Interviewer: What surface does this nanobody cover?

Designer: A mostly helical face of the Rhodococcus acyl carrier protein, where hydrophobic side chains lie among charged ones. The complexes are modeled, and every binding outcome is predicted from them rather than measured.

Interviewer: The target sequence is: MSSNIDSPSAPSLDAVCTVIAQAVRSPGAEPTVVGADTELLLTGLLDSLTVVKIVAELERLVGGELPQSLAVARNFRTPASLHAALTRELTESTR

The starting nanobody is: QVKLEESGGGSVQAGGSLRLSCAASGHTYEIILMGWFRQVPGKEREGVARIFTEDGGTWYADSVRDRFTISQDNAKNTVYLQMNSLKLEDTAIYYCTLLELGIGRGFGLERVWGQGTQVTVSS

The predicted pose of the binder on its target:
Amino acid sequence: MSSNIDSPSAPSLDAVCTVIAQAVRSPGAEPTVVGADTELLLTGLLDSLTVVKIVAELERLVGGELPQSLAVARNFRTPASLHAALTRELTESTR
Amino acid sequence: QVKLEESGGGSVQAGGSLRLSCAASGHTYEIILMGWFRQVPGKEREGVARIFTEDGGTWYADSVRDRFTISQDNAKNTVYLQMNSLKLEDTAIYYCTLLELGIGRGFGLERVWGQGTQVTVSS
């Protein structure tokens, strides 16, 4: 029984990687490989528009707004760091 | 408001070295990522080097790898770009940048730019 009465759960790491890969893809460019440890900030893959896209899609997946406490640059360093922050914050806010 | 002050640019012969400095002040949150872009007139800006200040992790563009080194001085909120074995192709305006997330404005990344410093390499 997967219904809309379930509490939103944190997206999986694989889902986070997929959302990020979609957001950083440029039209006509070769696909960017995005794994759990891909450096997103150091390599310049993220910019303001890309972060907005990632957040928007993650909010659709969780069915609500993400906490402002996630808006710290270190959380966006890698997909793994973002996934860890999401899991921590969503677990704490879903009572 | 955040300010970036760049220094160390100038003219040098090919094969020479320069060291750029960039000091940050006026920031609200701890600086986490700083870096350098460069722009040749008539071309798009390109990333040169970045440092994650928390653990010193670095990234370099392929065109400068092994010739340029980014480093930091934690006590001064300052990053440095050591540029060795300079080539004519390194002639550009070099911009210091930092990246921070805005609070209360959603999840926008706030990129701050310095005024730029000219590096000219001649034969």
């Amino acid at each position: 029984m997967s219904s809309n009465i379930d509490s939103p759960s944190a997206p999986s790491l694989d889902a986070v990687c997929t959302v990020i890969a979609q957001a950083v893809r440029s039209p006509g460019a070769e696909p960017t490989v995005v794994g759990a440890d891909t450096e997103l900030l150091l390599t310049g893959l993220l910019d303001s528009l890309t972060v907005v896209k990632i957040v928007a899609e993650l909010e659709r997946l969780v069915g609500g707004e993400l906490p402002q406490s996630l808006a710290v640059a270190r959380n966006f360093r890698t997909p793994a760091s973002l996934h860890a922050a999401l899991t921590r914050e969503l677990t704490e806010s879903t009572r | 408001q955040v300010k970036l002050e760049e220094s160390g640019g100038g003219s040098v012969q090919a094969g020479g070295s320069l060291r750029l400095s960039c000091a940050a002040s006026g920031h609200t949150y701890e600086i986490i990522l700083m870096g350098w872009f460069r722009q040749v007139p008539g071309k798009e800006r390109e990333g040169v080097a970045r440092i994650f200040t928390e653990d010193g992790g670095t990234w370099y563009a392929d065109s400068v790898r092994d010739r340029f080194t980014i480093s930091q001085d934690n006590a001064k909120n300052t990053v440095y770009l050591q540029m060795n074995s300079l080539k004519l192709e390194d002639t550009a305006i070099y911009y210091c940048t930092l990246l921070e997330l805005g609070i209360g404005r959603g999840f926008g990344l706030e990129r701050v730019w310095g005024q730029g410093t000219q590096v000219t390499v001649s034969s």

Numbering runs sequentially along each chain. What happens to binding when the nanobody carries Leu33Phe+Gly108Asp?

Designer: Predicted binding deteriorates sharply, so the starting design remains our template, the best so far. In CDR1, Leu33 rests against target Leu41 and Leu42, while Gly108 in CDR3 has no lasting partner. The candidate finds no reliable placement, and neither mutation can be blamed alone.

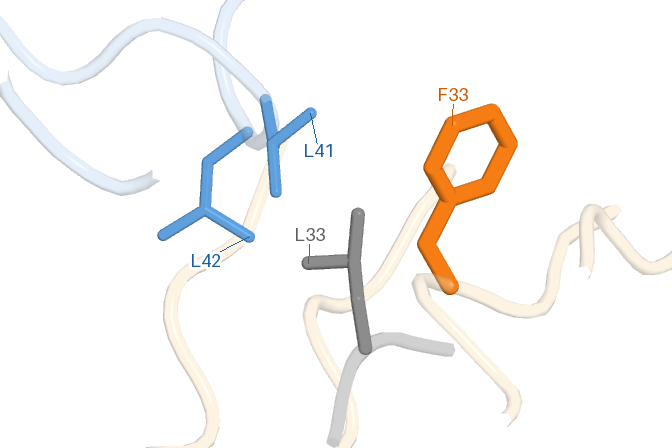
Leu33Phe beside target Leu41 and Leu42, with the old side chain gray, the new one orange and target residues blue. Here and below, any dashes link polar atoms that lie close in one sampled model; the text goes by what most predictions agree on, which may be fewer bonds.

Interviewer: Does Ile32Val+Leu101Phe improve affinity?

Designer: Yes, predicted affinity improves, and this becomes the template. Val32 keeps target Ala73 but releases Arg74, and binder Ile103 leaves target Ala71. In CDR3, Phe101 meets target Ala71, Val72, Ala73 and Phe76, as leucine did. Its broader ring may cover that nonpolar patch better, though the mutations aren't separated.

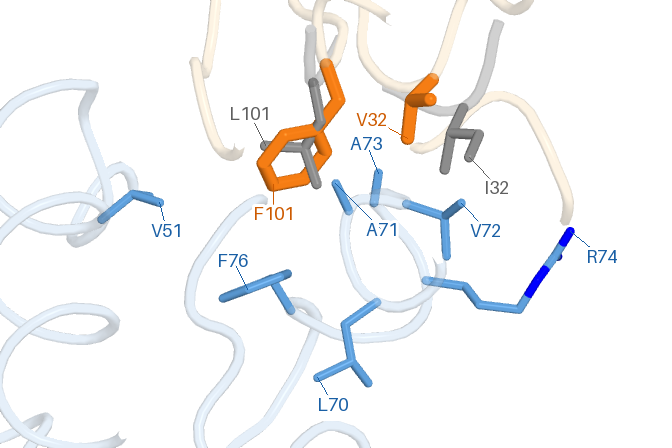
Ile32Val+Leu101Phe with target Ala71, Val72, Ala73, Arg74 and Phe76.

Interviewer: Would Trp59Ile+Gly106Leu+Leu109Ser help or hurt?

Designer: Hurt badly, by prediction, with no convincing complex. In the template, Trp59 in CDR2 covers target Leu42 and Thr43, Gly106 grazes target Gln68 and Ala71, and Leu109 in CDR3 lies against target Leu46, Asp47 and Val51. Shrinking the tryptophan and leucine plausibly sacrifices hydrophobic burial.

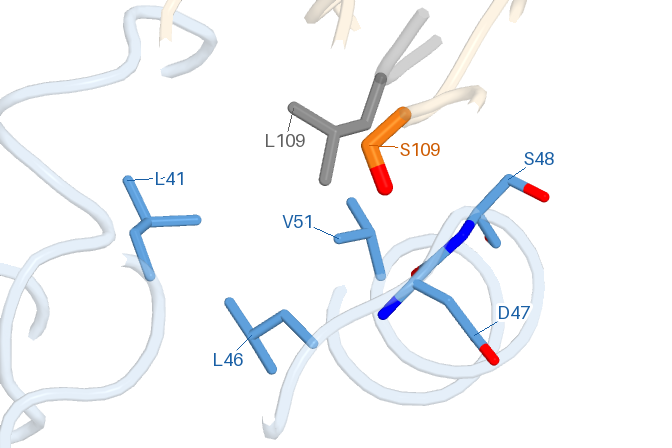
Leu109Ser with target Leu46, Asp47, Ser48 and Val51.

Interviewer: I only have budget for improvements. Does Phe52Leu+Ile103Thr+Gly104Arg+Gly108Arg qualify?

Designer: It qualifies; computed binding goes up, and all four mutations enter the template. Leu52 in CDR2 keeps phenylalanine's contacts with target Leu42 and Arg77. Arg104 merely brushes target Gln68, while positions 103 and 108 remain unengaged. These contacts don't explain the gain.

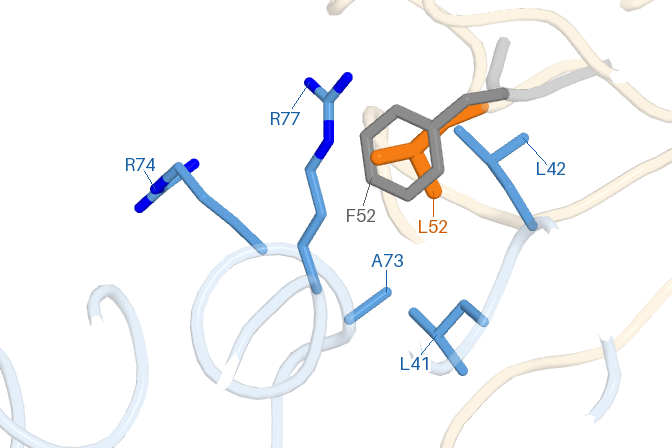
Phe52Leu with target Leu41, Leu42 and Arg77.

Interviewer: How does binding shift, if at all, with Leu33Ile+Leu52Tyr?

Designer: It shifts far downward in the prediction. Ile33 retains target Leu41 and Leu42. Tyr52 keeps leucine's partners, adds target Leu41 and hydrogen-bonds to target Glu39. Nothing there accounts for the loss, so extra contacts alone are a poor guide. The template stays.

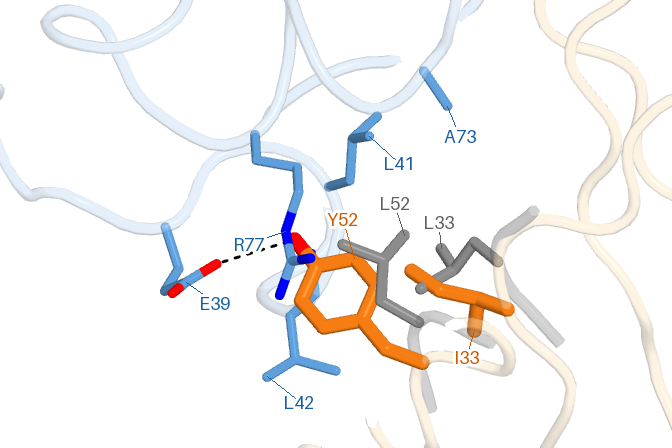
Leu33Ile+Leu52Tyr with target Glu39, Leu41, Leu42 and Arg77.

Interviewer: Does Gly57Ser+Glu100Arg+Phe107Ile make the association less stable?

Designer: No, the modeled association becomes more stable, giving a new template. Ser57 hydrogen-bonds to target Arg77, which glycine only skimmed. Ile107 in CDR3 takes over phenylalanine's hydrophobic site: target Val55, Leu66, Leu70, Ala71 and Phe76. Position 100 still has no regular partner, but binder Arg111 gains a salt bridge to target Asp47, and Leu109 a backbone hydrogen bond to target Ser48. Those polar links may outweigh binder Leu33 losing target Leu42.

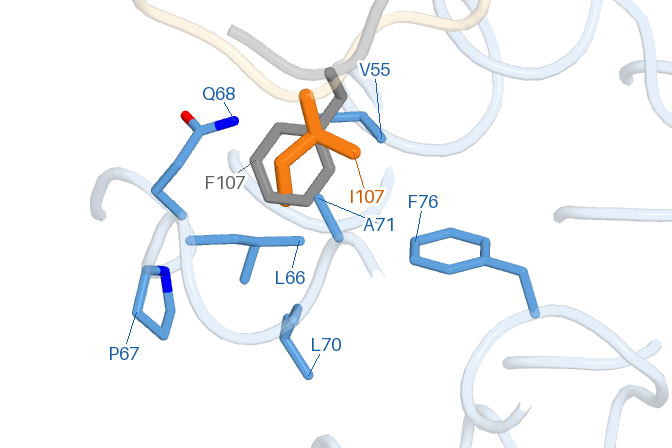
Phe107Ile with target Val55, Leu66, Leu70, Ala71 and Phe76.

Interviewer: What happens with Phe101Leu+Ile107Phe+Arg108Gly?

Designer: Binding is expected to deteriorate greatly. Leu101 holds target Ala71 and Val72 but loses Phe76, suggesting the ring's reach matters in this template. Phe107 keeps isoleucine's partners, Gly108 gives up a light touch on target Val51 and Val52, and the bond to target Ser48 disappears.

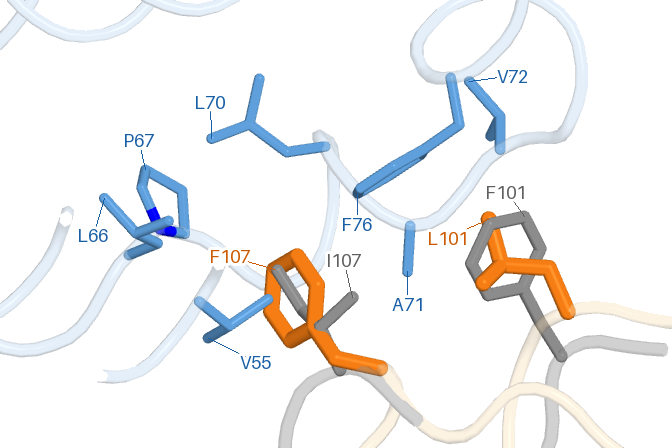
Phe101Leu+Ile107Phe with target Val55, Leu70, Ala71, Val72 and Phe76.

Interviewer: Does Ser57Asp+Arg105Met+Leu109Phe improve affinity?

Designer: No, predicted affinity is about steady, so the template stands. Asp57 turns the hydrogen bond with target Arg77 into a salt bridge, and Met105 drops a faint contact with target Gln68. Phe109 adds target Leu41, but the bond to target Ser48 and the bridge to target Asp47 go. Gains and losses may cancel.

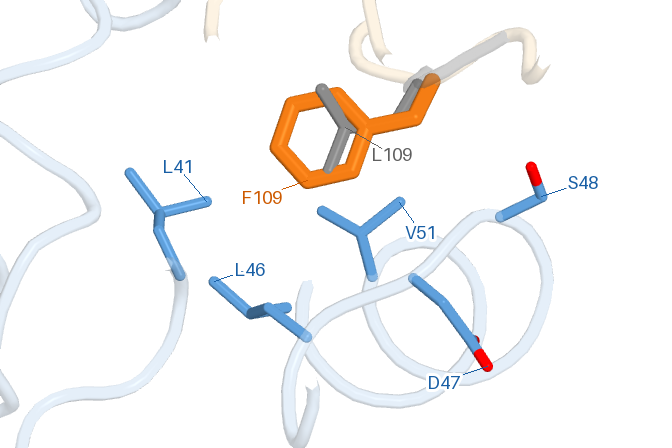
Leu109Phe with target Leu41, Leu46, Asp47 and Val51.

Interviewer: Would Glu54Arg+Ile107Thr+Leu109Phe help or hurt?

Designer: It is predicted to hurt severely, leaving no dependable binding mode. Glu54 in CDR2 forms a salt bridge with target Arg74 and bonds to its backbone, so arginine there would bring like charges together. Thr107 would put a hydroxyl in a greasy site. Both seem likelier culprits than Phe109, which the previous candidate tolerates.

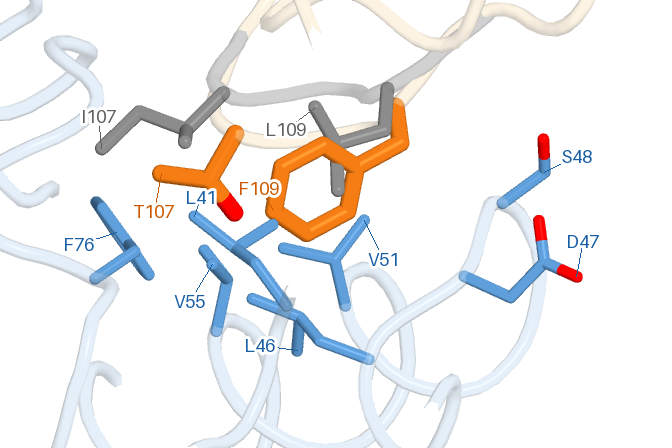
Ile107Thr+Leu109Phe laid onto the template's pose, with target Leu46, Val51, Val55 and Phe76.

Interviewer: Does Arg108Ile+Leu109Arg qualify for my budget?

Designer: It doesn't; computed binding goes far down. Ile108 settles against target Val51, but Arg109 loses leucine's hold on target Leu46, Asp47, Ser48 and Val51. The nanobody moves, and although its Arg105 pairs with target Glu59, Ile107 leaves target Val55 and Leu70. Position 109 apparently needs a nonpolar side chain, despite the nearby acid.

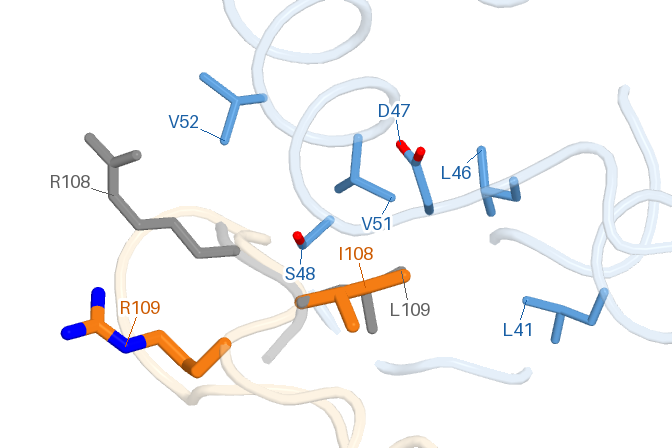
Arg108Ile+Leu109Arg with target Leu46, Asp47, Val51 and Val52.

Interviewer: How does binding shift, if at all, with Glu30Ser+Arg111Glu?

Designer: It hardly shifts in the prediction, and the template is unchanged. Ser30 loses a marginal contact with target Ala71. Reversing the charge at 111 removes the bridge to target Asp47, and the bond to target Ser48 also goes, so both links look dispensable.

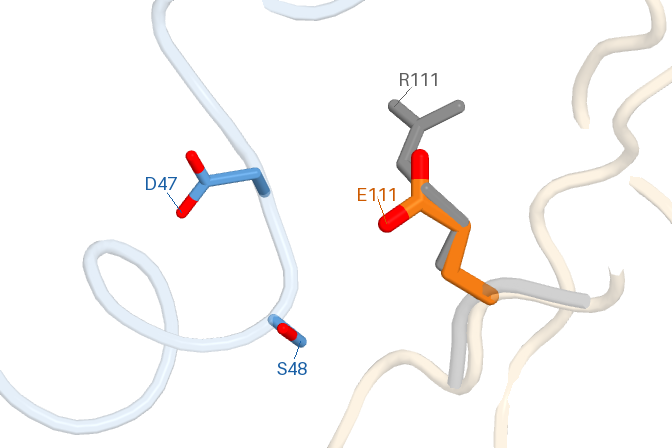
Arg111Glu with target Asp47 and Ser48.

Interviewer: Does Val32Ile+Phe101Leu+Arg111Gln make the association less stable?

Designer: Yes, the modeled association becomes less stable. Ile32 adds target Leu41, but Leu101 again misses target Phe76. Gln111 loses the bridge to target Asp47, and backbone bonds to target Gln68 and Ser48 vanish. Since losing Arg111 is tolerated elsewhere, I suspect the missing ring, though it isn't isolated.

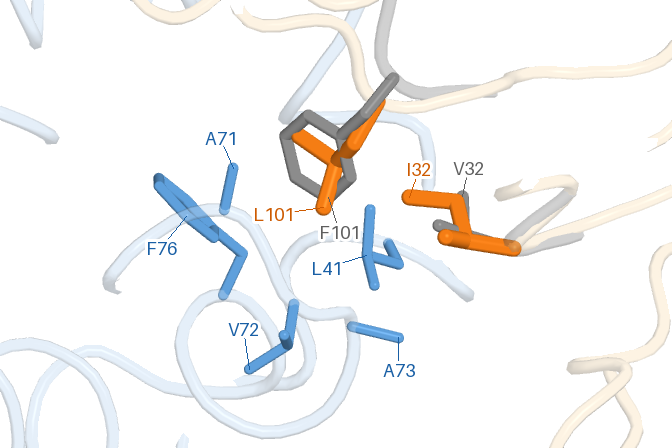
Val32Ile+Phe101Leu with target Leu41, Ala71, Val72, Ala73 and Phe76.

Interviewer: What happens with Thr28Ile+Leu33Trp+Gly56Asp+Arg105Gly?

Designer: Predicted binding stays roughly level, so nothing carries forward. Trp33 keeps target Leu41 and hydrogen-bonds to its backbone, so a large ring can apparently fit here. Positions 28 and 56 stay unengaged, and 105 still grazes target Gln68. Binder Gly102 gains a backbone bond to that glutamine, while Leu52 leaves target Leu41 and the bridge to target Asp47 breaks.

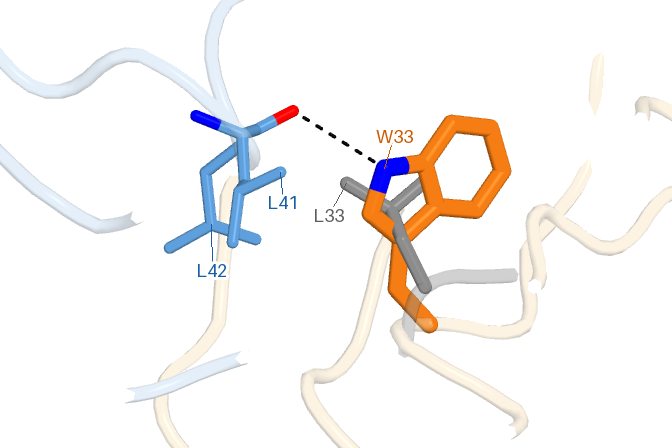
Leu33Trp with target Leu41 and Leu42.

Interviewer: Does Leu33Tyr+Arg50Tyr improve affinity?

Designer: No, predicted affinity drops steeply, and the nanobody's placement becomes uncertain. The template's Leu33 touches target Leu41, while Arg50 in CDR2 hydrogen-bonds to the backbone of target Leu42 and Thr43. Tyrosine probably cannot reproduce arginine's spread of donors, though Tyr33 may also contribute.

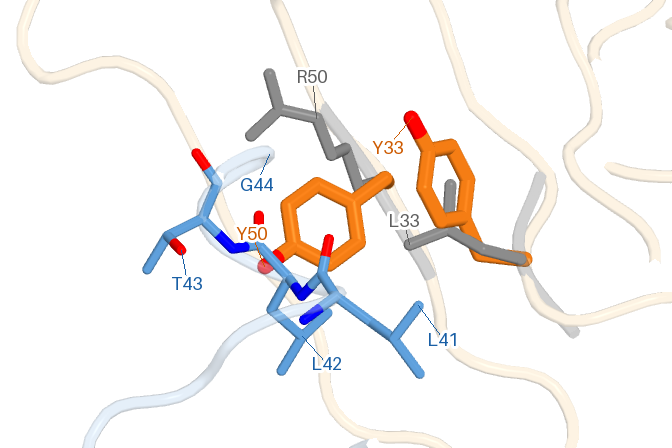
Leu33Tyr+Arg50Tyr laid onto the template's pose, with target Leu41, Leu42, Thr43 and Gly44.

Interviewer: Would Ile107Phe+Arg108Ser help or hurt?

Designer: Hurt, according to the prediction. Phe107 meets the same residues as isoleucine, Ser108 no longer brushes target Val51 and Val52, and the bridge to target Asp47 is lost. Isoleucine may fit its site better, or Arg108 may matter more than its light contacts suggest.

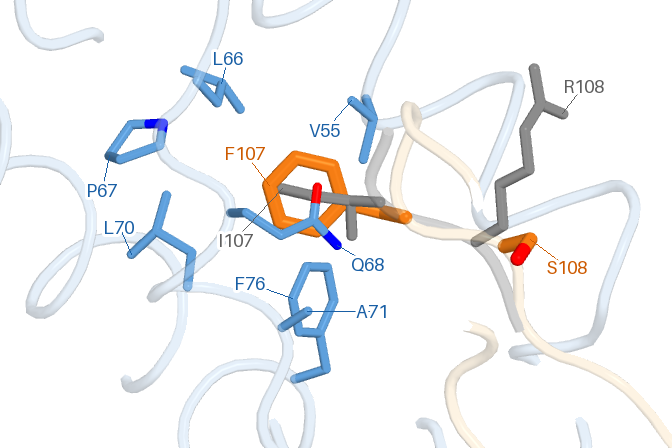
Ile107Phe+Arg108Ser with target Val55, Leu66, Leu70, Ala71 and Phe76.

Interviewer: Does Arg100Lys+Arg105Gly+Glu110Asp+Arg111Glu qualify as an improvement?

Designer: It doesn't; computed binding is essentially flat. Position 100 remains unengaged, while Gly105 and Asp110 lose glancing contacts with target Gln68 and Ser48, respectively. Glu111 gives up target Asp47 and only skims Ser48. A backbone bond to target Gln68 appears as the one to Ser48 goes. These charged CDR3 positions seem forgiving.

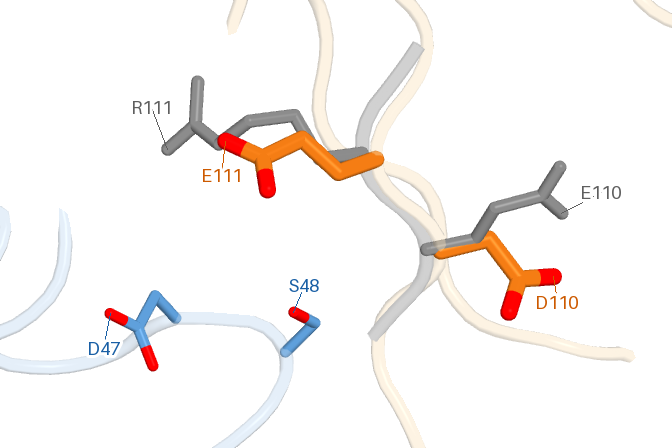
Glu110Asp+Arg111Glu with target Asp47 and Ser48.

Interviewer: Which design is best overall?

Designer: The template carrying Ile32Val+Phe52Leu+Gly57Ser+Glu100Arg+Leu101Phe+Ile103Thr+Gly104Arg+Phe107Ile+Gly108Arg. It is predicted to bind far better than the start, with a confidently modeled interface.

Its sequence is: QVKLEESGGGSVQAGGSLRLSCAASGHTYEIVLMGWFRQVPGKEREGVARILTEDGSTWYADSVRDRFTISQDNAKNTVYLQMNSLKLEDTAIYYCTLLRFGTRRGIRLERVWGQGTQVTVSS

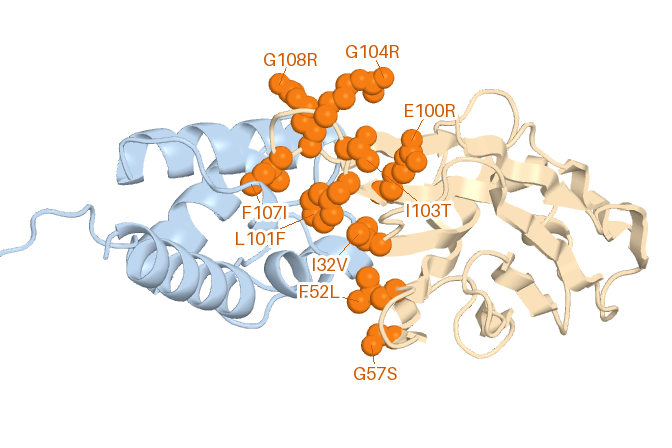
The final complex, with the target pale blue, the binder pale orange and side chains that differ from the start as orange spheres.

Interviewer: What does this target want from a binder?

Designer: The predictions favor a hydrophobic CDR3 face: an aromatic ring at 101 reaching target Phe76, isoleucine at 107 against target Val55, Leu66 and Leu70, and leucine at 109 over target Leu46 and Val51, with phenylalanine tolerated there.

In CDR2, they favor Arg50 bonding to the target backbone, Leu52 and Trp59 covering target Leu42, and Glu54, Asp55 and Ser57 complementing target Arg74 and Arg77. Binder position 33 accepts leucine or tryptophan, while 105 and 111 look free to vary.

They disfavor candidates with polar side chains at binder positions 107 or 109, a positive charge at 54, or replacements for Arg50 or Trp59. Because the mutations come in groups, each preference remains an inference.